Sequence changes in a nanobody against a STAS-like domain-containing protein

The target is a STAS-like domain-containing protein from Nitrobacteraceae.

Target sequence, numbered from the first residue shown: MVMEMRERIVVARTSGRADTAEQGSRLYDALCNALARRDVIVELDFQSITTATSSFANLAFVQLLTRWPLAELKHRLRVVNSTRQINEMIKSRLEREGNSGKAVA

Starting nanobody, numbered the same way: QVQLVEYGGGSVQAGGYLRLSCVASGSNFVILTMGWYRQAPGKERELVASIRVNGKTNYADSVKGRFTISRDNAKNTVYLQMNSLKPEDTAVYYCAARVFGDTERTYWGQGTQVTVSS

Computed backbone of the complex, before any changes:
């Protein structure tokens, strides 16, 4: 029997803001810990954060592609209390690198 | 800042094998794509093989079936297994990576010589 467990990560408490690669790395670590449990759905709460940079999105989310396929991430990550800008940044970066990606140079 | 260092070059007879590795070091970056390029004297640098963050690979036609690229994300390392080597594989092999930290940049290793004698 497989139970779907839910874990909530409040992004502001984990990374402070969503502006830098270093802040993205902190969220990445929390996401890896939560996602390591196969049956966990991760709810990412962006309360208090209105924008995210590509640096943050790459380090927090695109880096997850080194460990999980895009389809699994789409199923297991739920973004809440966010903005259109944040949703589009995360989606566009993941899809760019998860579906096709650019060749080196 | 990211640094790439190649290992595993050397001399081998035709039909032999070599395994190259490229280790990336630094902090707060993600490697979007890593690859191997090669350059023989008097020729342009050419792509040999690449592997993306999602694991998908691409190979030059001249090496398909003989070379295999792989990455170990825990070690930030990419490998090139080169089997059934031919004299025409003789070149300097360069590791390259498309990397994102606070900006997107391409980094190159110093190169490692591969020589295949008949």
């Amino acid at each position: 029997m497989v139970m779907e467990m839910r874990e909530r990560i409040v992004v502001a408490r984990t990374s402070g803001r969503a502006d830098t690669a270093e802040q993205g790395s902190r969220l990445y670590d929390a996401l890896c810990n939560a996602l390591a449990r196969r049956d966990v759905i991760v709810e990412l709460d962006f309360q208090s954060i209105t924008t995210a940079t590509s640096s943050f999105a790459n380090l927090a989310f695109v880096q997850l592609l080194t460990r999980w396929p895009l389809a699994e991430l789409k199923h297991r990550l739920r973004v809440v209390n966010s903005t259109r800008q944040i949703n589009e940044m995360i989606k566009s970066r993941l899809e760019r690198e998860g579906n096709s990606g650019k060749a080196v140079a | 800042q990211v640094q790439l260092v190649e290992y595993g070059g050397g001399s081998v007879q035709a039909g032999g094998y070599l395994r190259l590795s490229c280790v990336a070091s630094g902090s707060n970056f993600v490697i979007l794509t890593m690859g191997w390029y090669r350059q023989a004297p008097g020729k342009e640098r050419e792509l040999v093989a690449s592997i993306r963050v999602n694991g998908k690979t691409n190979y030059a036609d001249s090496v398909k079936g003989r070379f295999t690229i792989s990455r170990d994300n825990a070690k930030n390392t990419v490998y090139l297994q080169m089997n059934s080597l031919k004299p025409e594989d003789t070149a300097v092999y360069y590791c390259a990576a498309r990397v994102f930290g606070d900006t997107e940049r391409t980094y190159w290793g110093q190169g490692t010589q591969v020589t295949v004698s008949s």

The structures and binding effects described here all come from computer prediction; none has been measured.

The first mutant combined two swaps, Phe29 to Leu in CDR1 and Arg98 to Tyr in CDR3, and was predicted to be strongly damaging. In the starting nanobody, Phe29 made only light contact with the target's Leu59 and Gln63, while Arg98 formed a salt bridge with the target's Glu97, despite lying near the like-charged Arg96. The mutant's placement on the target could not be modelled reliably, so its new contacts are unknown. A likely factor is that tyrosine, being uncharged, cannot replace arginine's salt bridge, though the two swaps were not separated. The starting sequence stayed as the parent sequence.

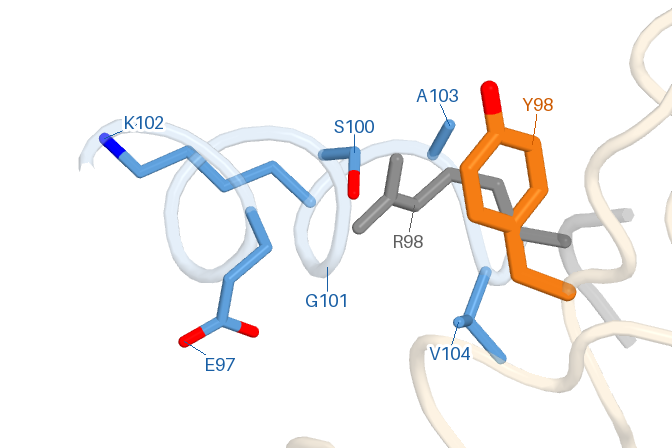
Arg98 to Tyr, with the old side chain in gray, the new one in orange and target residues including Glu97, Lys102 and Val104 in blue. Only one of the repeated predictions is pictured each time, with dashes for its possible hydrogen bonds; some don't hold up in repeat predictions, and the text doesn't count them.

Next came Asn54 to Leu in CDR2 with Thr106 to Asp in CDR3. This mutant also ranked far lower in the predictions. The Asn54 side chain had hydrogen-bonded to the backbone of the target's Gly98 and packed against that residue; Thr106 had no lasting contact. Again the model gave no dependable placement for the mutant. Leucine cannot form asparagine's hydrogen bond, which may have contributed, but the aspartate at 106 could also have played a part. Neither swap was kept.

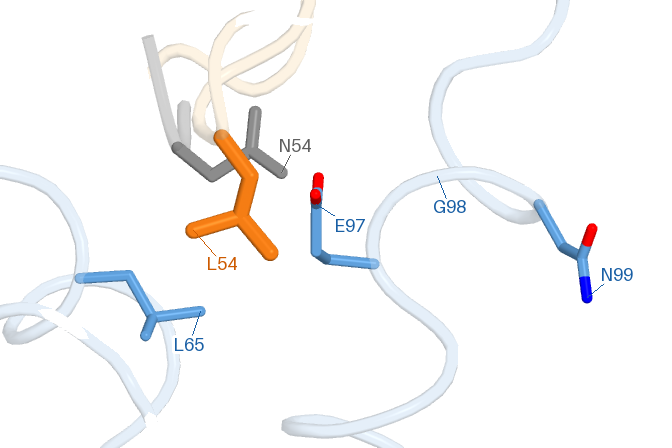
Asn54 to Leu, shown with the target's Leu65, Glu97, Gly98 and Asn99.

The third mutant carried Thr33 to Ala in CDR1 and Thr57 to Ile in CDR2, and was predicted to be advantageous. Thr33 had made no lasting contact, whereas Ala33 packed against the target's Val104. Ile57, like the threonine before it, touched nothing consistently. Elsewhere, the side chains of Arg52 and Arg98 gained hydrogen bonds to the backbone of the target's Lys102 and Ala103, respectively. The small, nonpolar alanine probably suits the surface beside Val104, although the pair was tested only together. Both swaps were carried forward into the parent sequence.

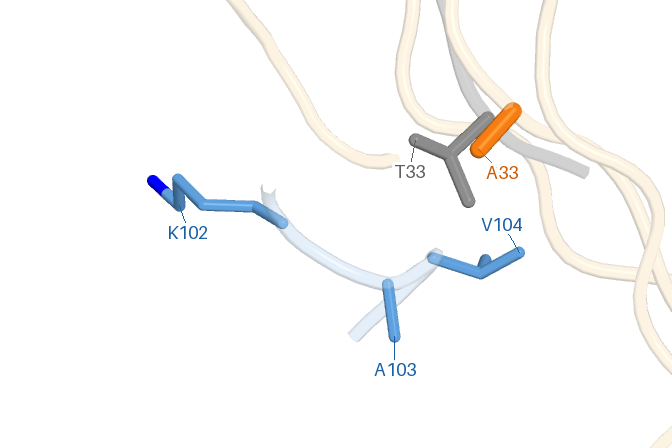
Thr33 to Ala, shown with the target's Lys102, Ala103 and Val104.

Two CDR1 swaps followed, Asn28 to Ser and Phe29 to Ile, and the mutant was predicted to be deleterious. Asn28 had packed on the target's Glu22; Ser28 made only glancing contact with Ala21, Glu22 and Leu59. Ile29 kept the same light contacts with Leu59 and Gln63 that Phe29 had made. Arg52 also lost its hydrogen bond to the Lys102 backbone. The smaller serine may simply have filled less of the space near Glu22. The parent sequence was unchanged.

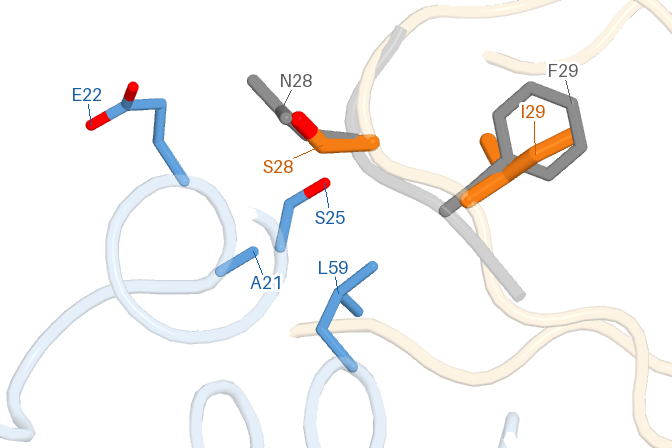
Asn28 to Ser and Phe29 to Ile, shown with the target's Ala21, Glu22, Ser25 and Leu59.

Phe29 to Tyr was then paired with Glu104 to Trp in CDR3, and the result was predicted to be severely damaging. Glu104 had formed a salt bridge with the target's Arg96, though it also sat near the like-charged Glu97. No trustworthy placement emerged for the mutant, leaving the fate of Tyr29 and Trp104 open. Losing the negative charge opposite Arg96 is a plausible cause, but not one this pair can prove. Both swaps were dropped.

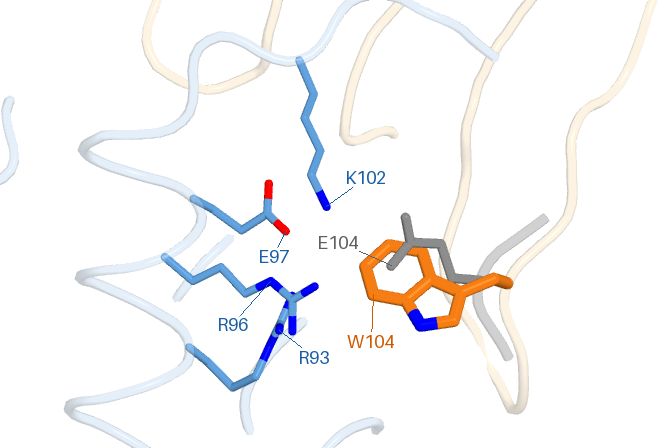
Glu104 to Trp, shown with the target's Arg93, Arg96, Glu97 and Lys102.

Leu32 to Glu in CDR1 and Ala97 to Ile in CDR3 made up the next mutant, which was predicted to rank far lower. Leu32 had packed on the target's Glu97, and Ala97 had lightly touched Val104. The mutant could not be placed with confidence. Glutamate at 32 would probably bring a second negative charge close to Glu97, an unfavorable pairing, while the effect of the bulkier Ile97 remains unresolved. The parent sequence stood.

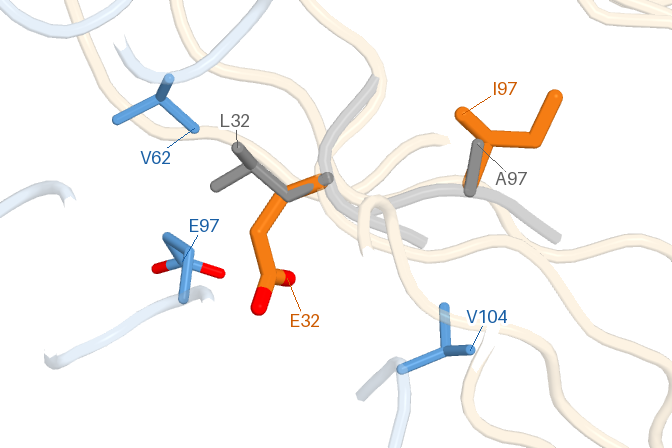
Leu32 to Glu and Ala97 to Ile, shown with the target's Val62, Glu97 and Val104.

Leu32 to Gly and Ala33 to Gly, neighbors in CDR1, were tried together and predicted to be damaging. Gly32 lost the packing on Glu97, and Gly33 kept only slight contact with Lys102 and Val104. Val53 and Phe100 of the binder picked up packing on the target's Thr66 and Glu97, but Arg98 lost its salt bridge with Glu97 and Arg52 its hydrogen bond to the Lys102 backbone. Glycine has no side chain with which to replace the lost packing, a probable reason for the decline. Neither glycine was retained.

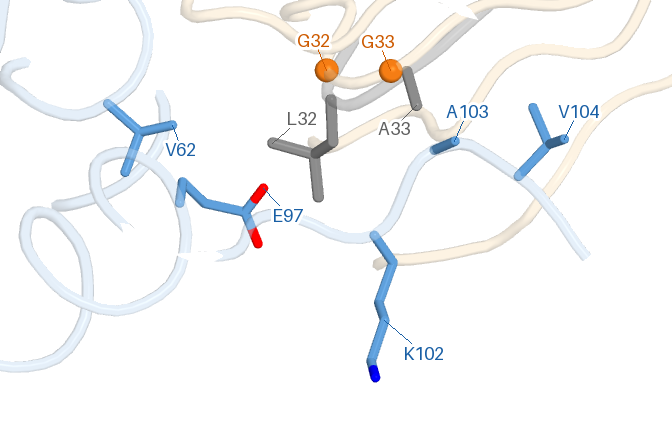
Leu32 to Gly and Ala33 to Gly, shown with target residues including Val62, Glu97 and Val104.

With Asn28 to Leu in CDR1 and Val53 to Ile in CDR2, the mutant was predicted to be beneficial. Leu28 still packed on Glu22, as Asn28 had. Ile53 kept the contacts with the target's Val62 and Leu65 and added packing on Thr66, where Val53 had formed a backbone-to-backbone hydrogen bond. Some other hydrogen bonds disappeared, including the one from Arg52 to the Lys102 backbone. Isoleucine's extra bulk may fit the largely nonpolar patch around Val62 and Leu65, but the gain cannot be divided between the swaps. Both entered the parent sequence.

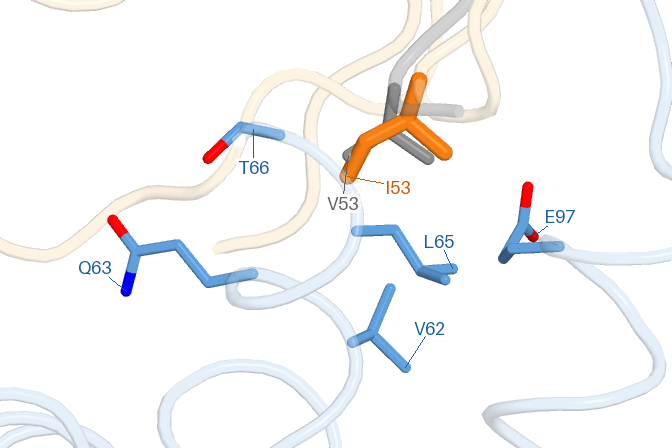
Val53 to Ile, shown with target residues including Val62, Leu65 and Thr66.

Ala33 to Pro in CDR1 was next combined with Phe100 to Tyr in CDR3, and was predicted to be highly deleterious. Pro33 still packed on Val104. Phe100 had packed on the target's Ser54, Ser55 and Asn58; Tyr100 kept Asn58 but turned to Arg93, packing there and hydrogen-bonding with Arg93, Arg96 and Glu97. Asn54 no longer packed on Gly98, and Ile53 lost Val62. Tyrosine's polar hydroxyl may have favored the charged residues at the expense of the original packing, though proline could also have done harm. The parent sequence was kept.

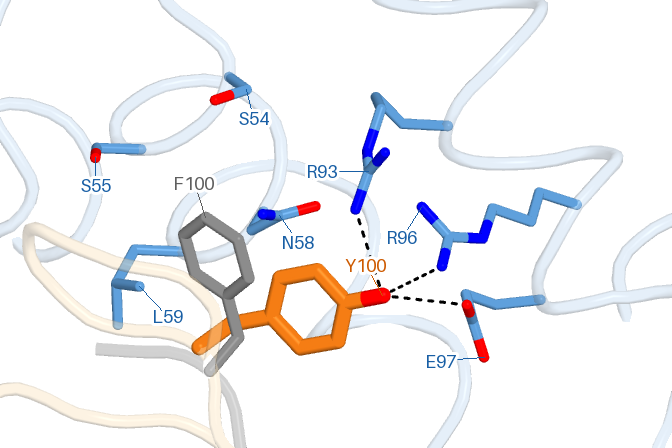
Phe100 to Tyr, shown with target residues including Ser55, Asn58, Arg93 and Glu97.

Ala33 to Phe and Arg98 to Trp formed a mutant predicted to be severely damaging. Phe33 packed on Ala103 instead of Val104. Arg98 had held a salt bridge with Glu97 and side-chain hydrogen bonds to the backbone of Lys102 and Ala103; Trp98 packed on Val104 and made none of these. Tyr37, in the framework, also lost its contacts with Val104. Tryptophan's lack of positive charge is a reasonable explanation for part of the loss, with bulky Phe33 a possible contributor. Both swaps were rejected.

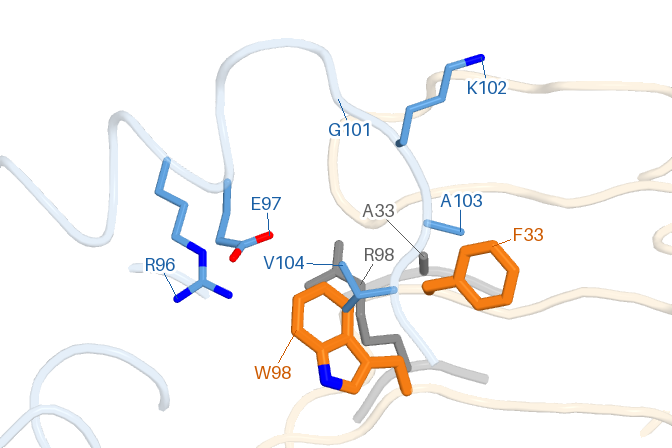
Arg98 to Trp and Ala33 to Phe, shown with target residues including Glu97, Lys102, Ala103 and Val104.

Ser50 to Asp and Asn54 to Leu, both in CDR2, were predicted to be strongly deleterious as a pair. Ser50 had only brushed Ala103, while Asp50 packed on Val104. Leu54 gained packing on Leu65 and stayed against Gly98, but the hydrogen bond from Asn54 to the Gly98 backbone was gone. Leucine's nonpolar contact may not repay that lost polar link, though the new charge at 50 clouds the comparison. The parent sequence remained in place.

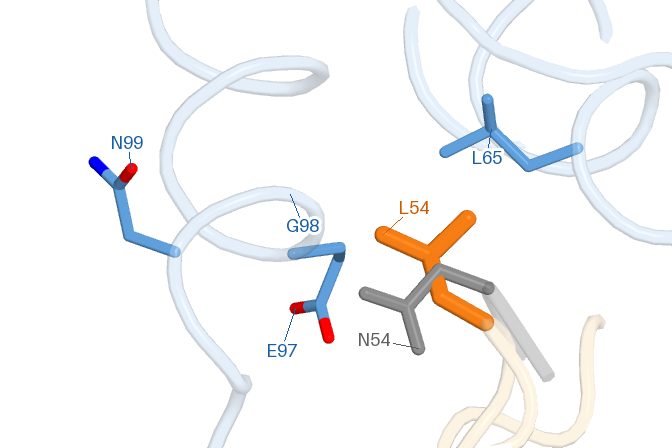
Asn54 to Leu, shown with the target's Leu65, Glu97, Gly98 and Asn99.

Phe29 to Ile returned, this time with Gly101 to Ala in CDR3, and the mutant was predicted to be advantageous. Ile29 made the same light contacts with Leu59 and Gln63 as Phe29, while Ala101 lost the glancing touches that Gly101 had made with Ala21, Ser55 and Leu59. Thr106 gained a side-chain hydrogen bond to the Val104 backbone, but Tyr37 lost one there. These mixed changes do not clearly explain the improvement. Both swaps joined the parent sequence.

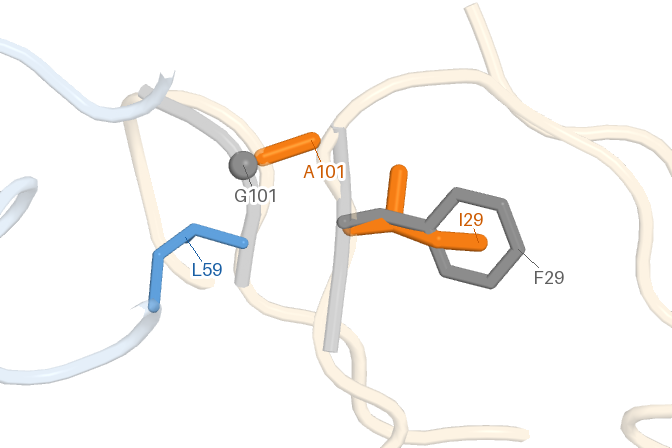
Phe29 to Ile and Gly101 to Ala, shown with the target's Leu59.

Asn54 to Asp in CDR2 and Asp102 to Tyr in CDR3 were predicted to be neutral together. Asp54 made only light contact with Leu65, Glu97 and Gly98, without asparagine's hydrogen bond; Tyr102 brushed Ser55 just as Asp102 had. Arg52 and Asn73 also lost hydrogen bonds to the backbone of Ser100 and Thr66. The contacts do not show why these losses carried no predicted cost. The swaps were not adopted.

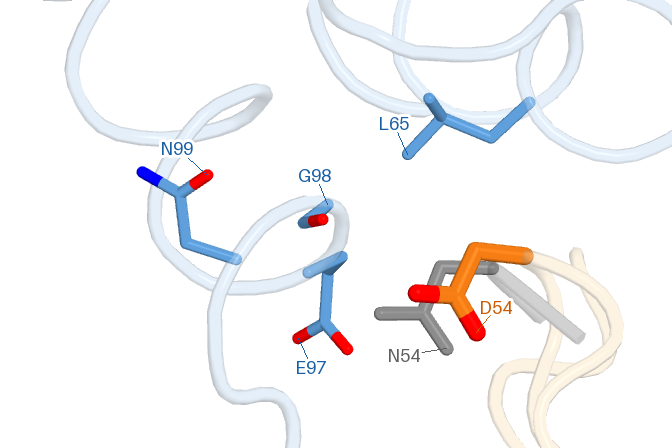
Asn54 to Asp, shown with the target's Leu65, Glu97, Gly98 and Asn99.

The following mutant changed Leu28 to Phe and Val30 to Ala, both in CDR1, and was predicted to rank far lower. Leu28 had packed on Ala21 and Glu22, and Val30 on Asn58, Leu59 and Gln63. No reliable placement was obtained for the mutant. Alanine at 30 offers less surface for packing than valine, a possible contributor alongside the larger ring at 28. The parent sequence kept Leu28 and Val30.

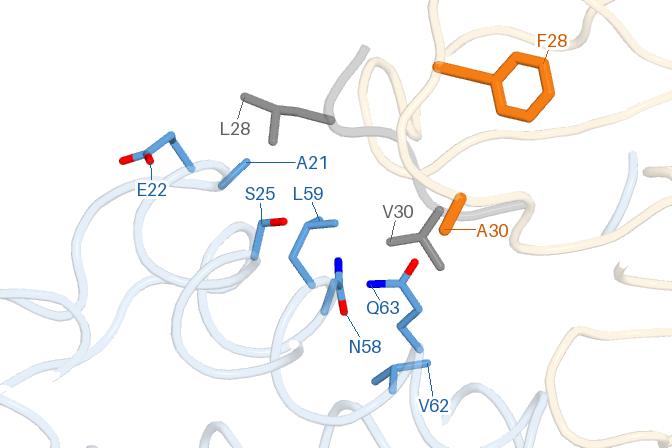
Val30 to Ala and Leu28 to Phe, shown with target residues including Glu22, Asn58, Leu59 and Gln63.

Lys56 to Arg in CDR2 and Arg105 to Lys in CDR3 were predicted to be tolerated, with essentially no change in ranking. Neither original residue had a lasting contact. Arg56 lightly touched Ser100, Lys105 remained without a steady partner, and Arg52 gained packing on Lys102. Both swaps preserved positive charge at positions with little contact, which probably accounts for the small effect. They were not carried forward.

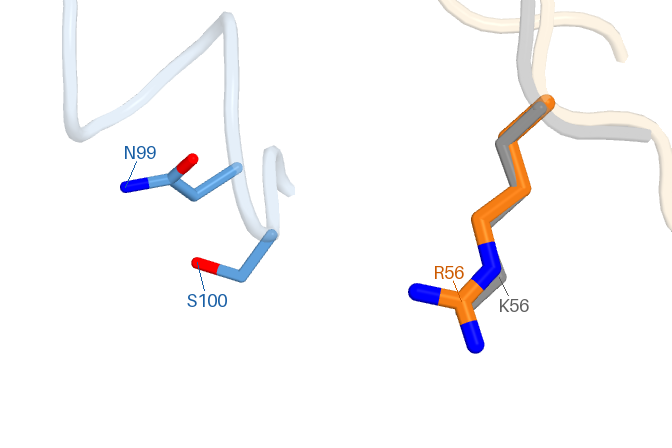
Lys56 to Arg, shown with the target's Asn99 and Ser100.

Leu32 to Ile in CDR1 with Arg52 to Trp in CDR2 was predicted to be damaging. Ile32 still packed on Glu97. The Arg52 side chain had hydrogen-bonded to the backbone of Ser100 and Gly101; Trp52 packed on Ser100, Gly101 and Lys102 but kept only the bond to Gly101. The larger aromatic surface may not have made up for the missing polar contact, although Ile32 could have contributed too. The parent sequence did not change.

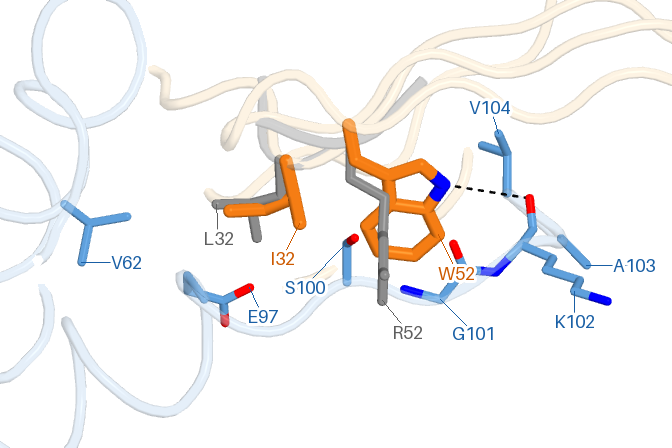
Arg52 to Trp and Leu32 to Ile, shown with target residues including Glu97, Ser100, Gly101 and Lys102.

Phe100 to His and Ala101 to Ser, both in CDR3, were predicted to be neutral as a pair. His100 retained the packing on Ser55 and Asn58 and added a hydrogen bond with Asn58, while Ser101 lightly touched Ser55. Tyr37 lost its packing on Ala105. Histidine is also aromatic, so its preserved packing may explain why the swap was tolerated. Neither change was adopted.

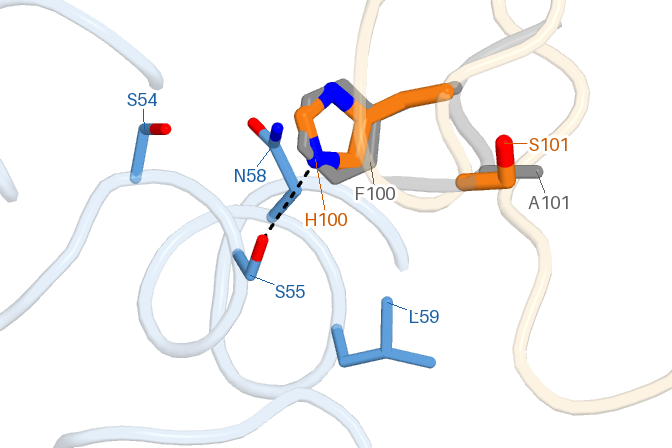
Phe100 to His and Ala101 to Ser, shown with the target's Ser54, Ser55, Asn58 and Leu59.

The best design overall was therefore the parent sequence left by the Phe29 to Ile and Gly101 to Ala mutant. It also carries Asn28 to Leu, Thr33 to Ala, Val53 to Ile and Thr57 to Ile, and was predicted to rank far above the starting nanobody.

Final nanobody: QVQLVEYGGGSVQAGGYLRLSCVASGSLIVILAMGWYRQAPGKERELVASIRINGKINYADSVKGRFTISRDNAKNTVYLQMNSLKPEDTAVYYCAARVFADTERTYWGQGTQVTVSS

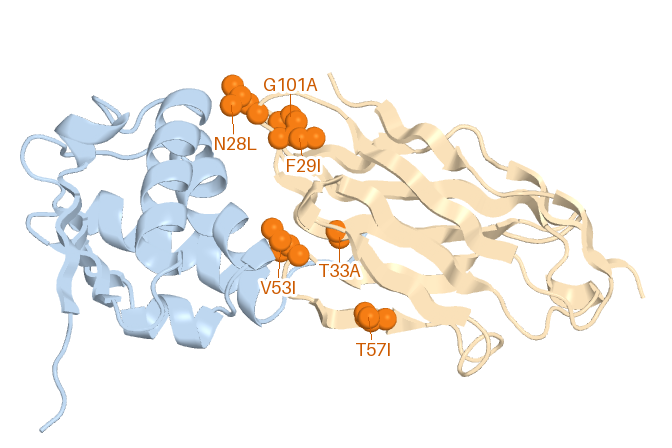
The whole final complex, with the target in pale blue, the binder in pale orange and the side chains that differ from the start as orange spheres.

For this target, the predictions favor a binder that combines nonpolar packing with well-placed polar and charged groups. In CDR1, they favor leucine at 28 near Ala21 and Glu22, valine at 30 against Asn58, Leu59 and Gln63, leucine at 32 beside Glu97, and small alanine at 33 against Val104. Glycine, proline and phenylalanine at 33 all appeared in lower-ranked mutants, but always with a second swap. Position 29 looks less decisive: isoleucine occurred in both a worse and a better pair.

In CDR2, isoleucine at 53 suits the patch formed by Val62, Leu65 and Thr66. Arginine at 52 and asparagine at 54 can hydrogen-bond to the backbone of the loop around Gly98 to Gly101. Leucine at 54 accompanied a large predicted loss twice, while aspartate was tolerated, so a polar side chain seems the safer choice there.

In CDR3, arginine at 98 and glutamate at 104 pair with Glu97 and Arg96, respectively, and the predictions advise against replacing either with an uncharged aromatic residue. Position 100 favors an aromatic side chain that keeps its packing on Ser55 and Asn58, as phenylalanine and histidine did and tyrosine did only in part. An added negative charge facing Glu97, as with glutamate at 32, is also best avoided. Because every mutant combined two swaps, these preferences for single positions remain provisional.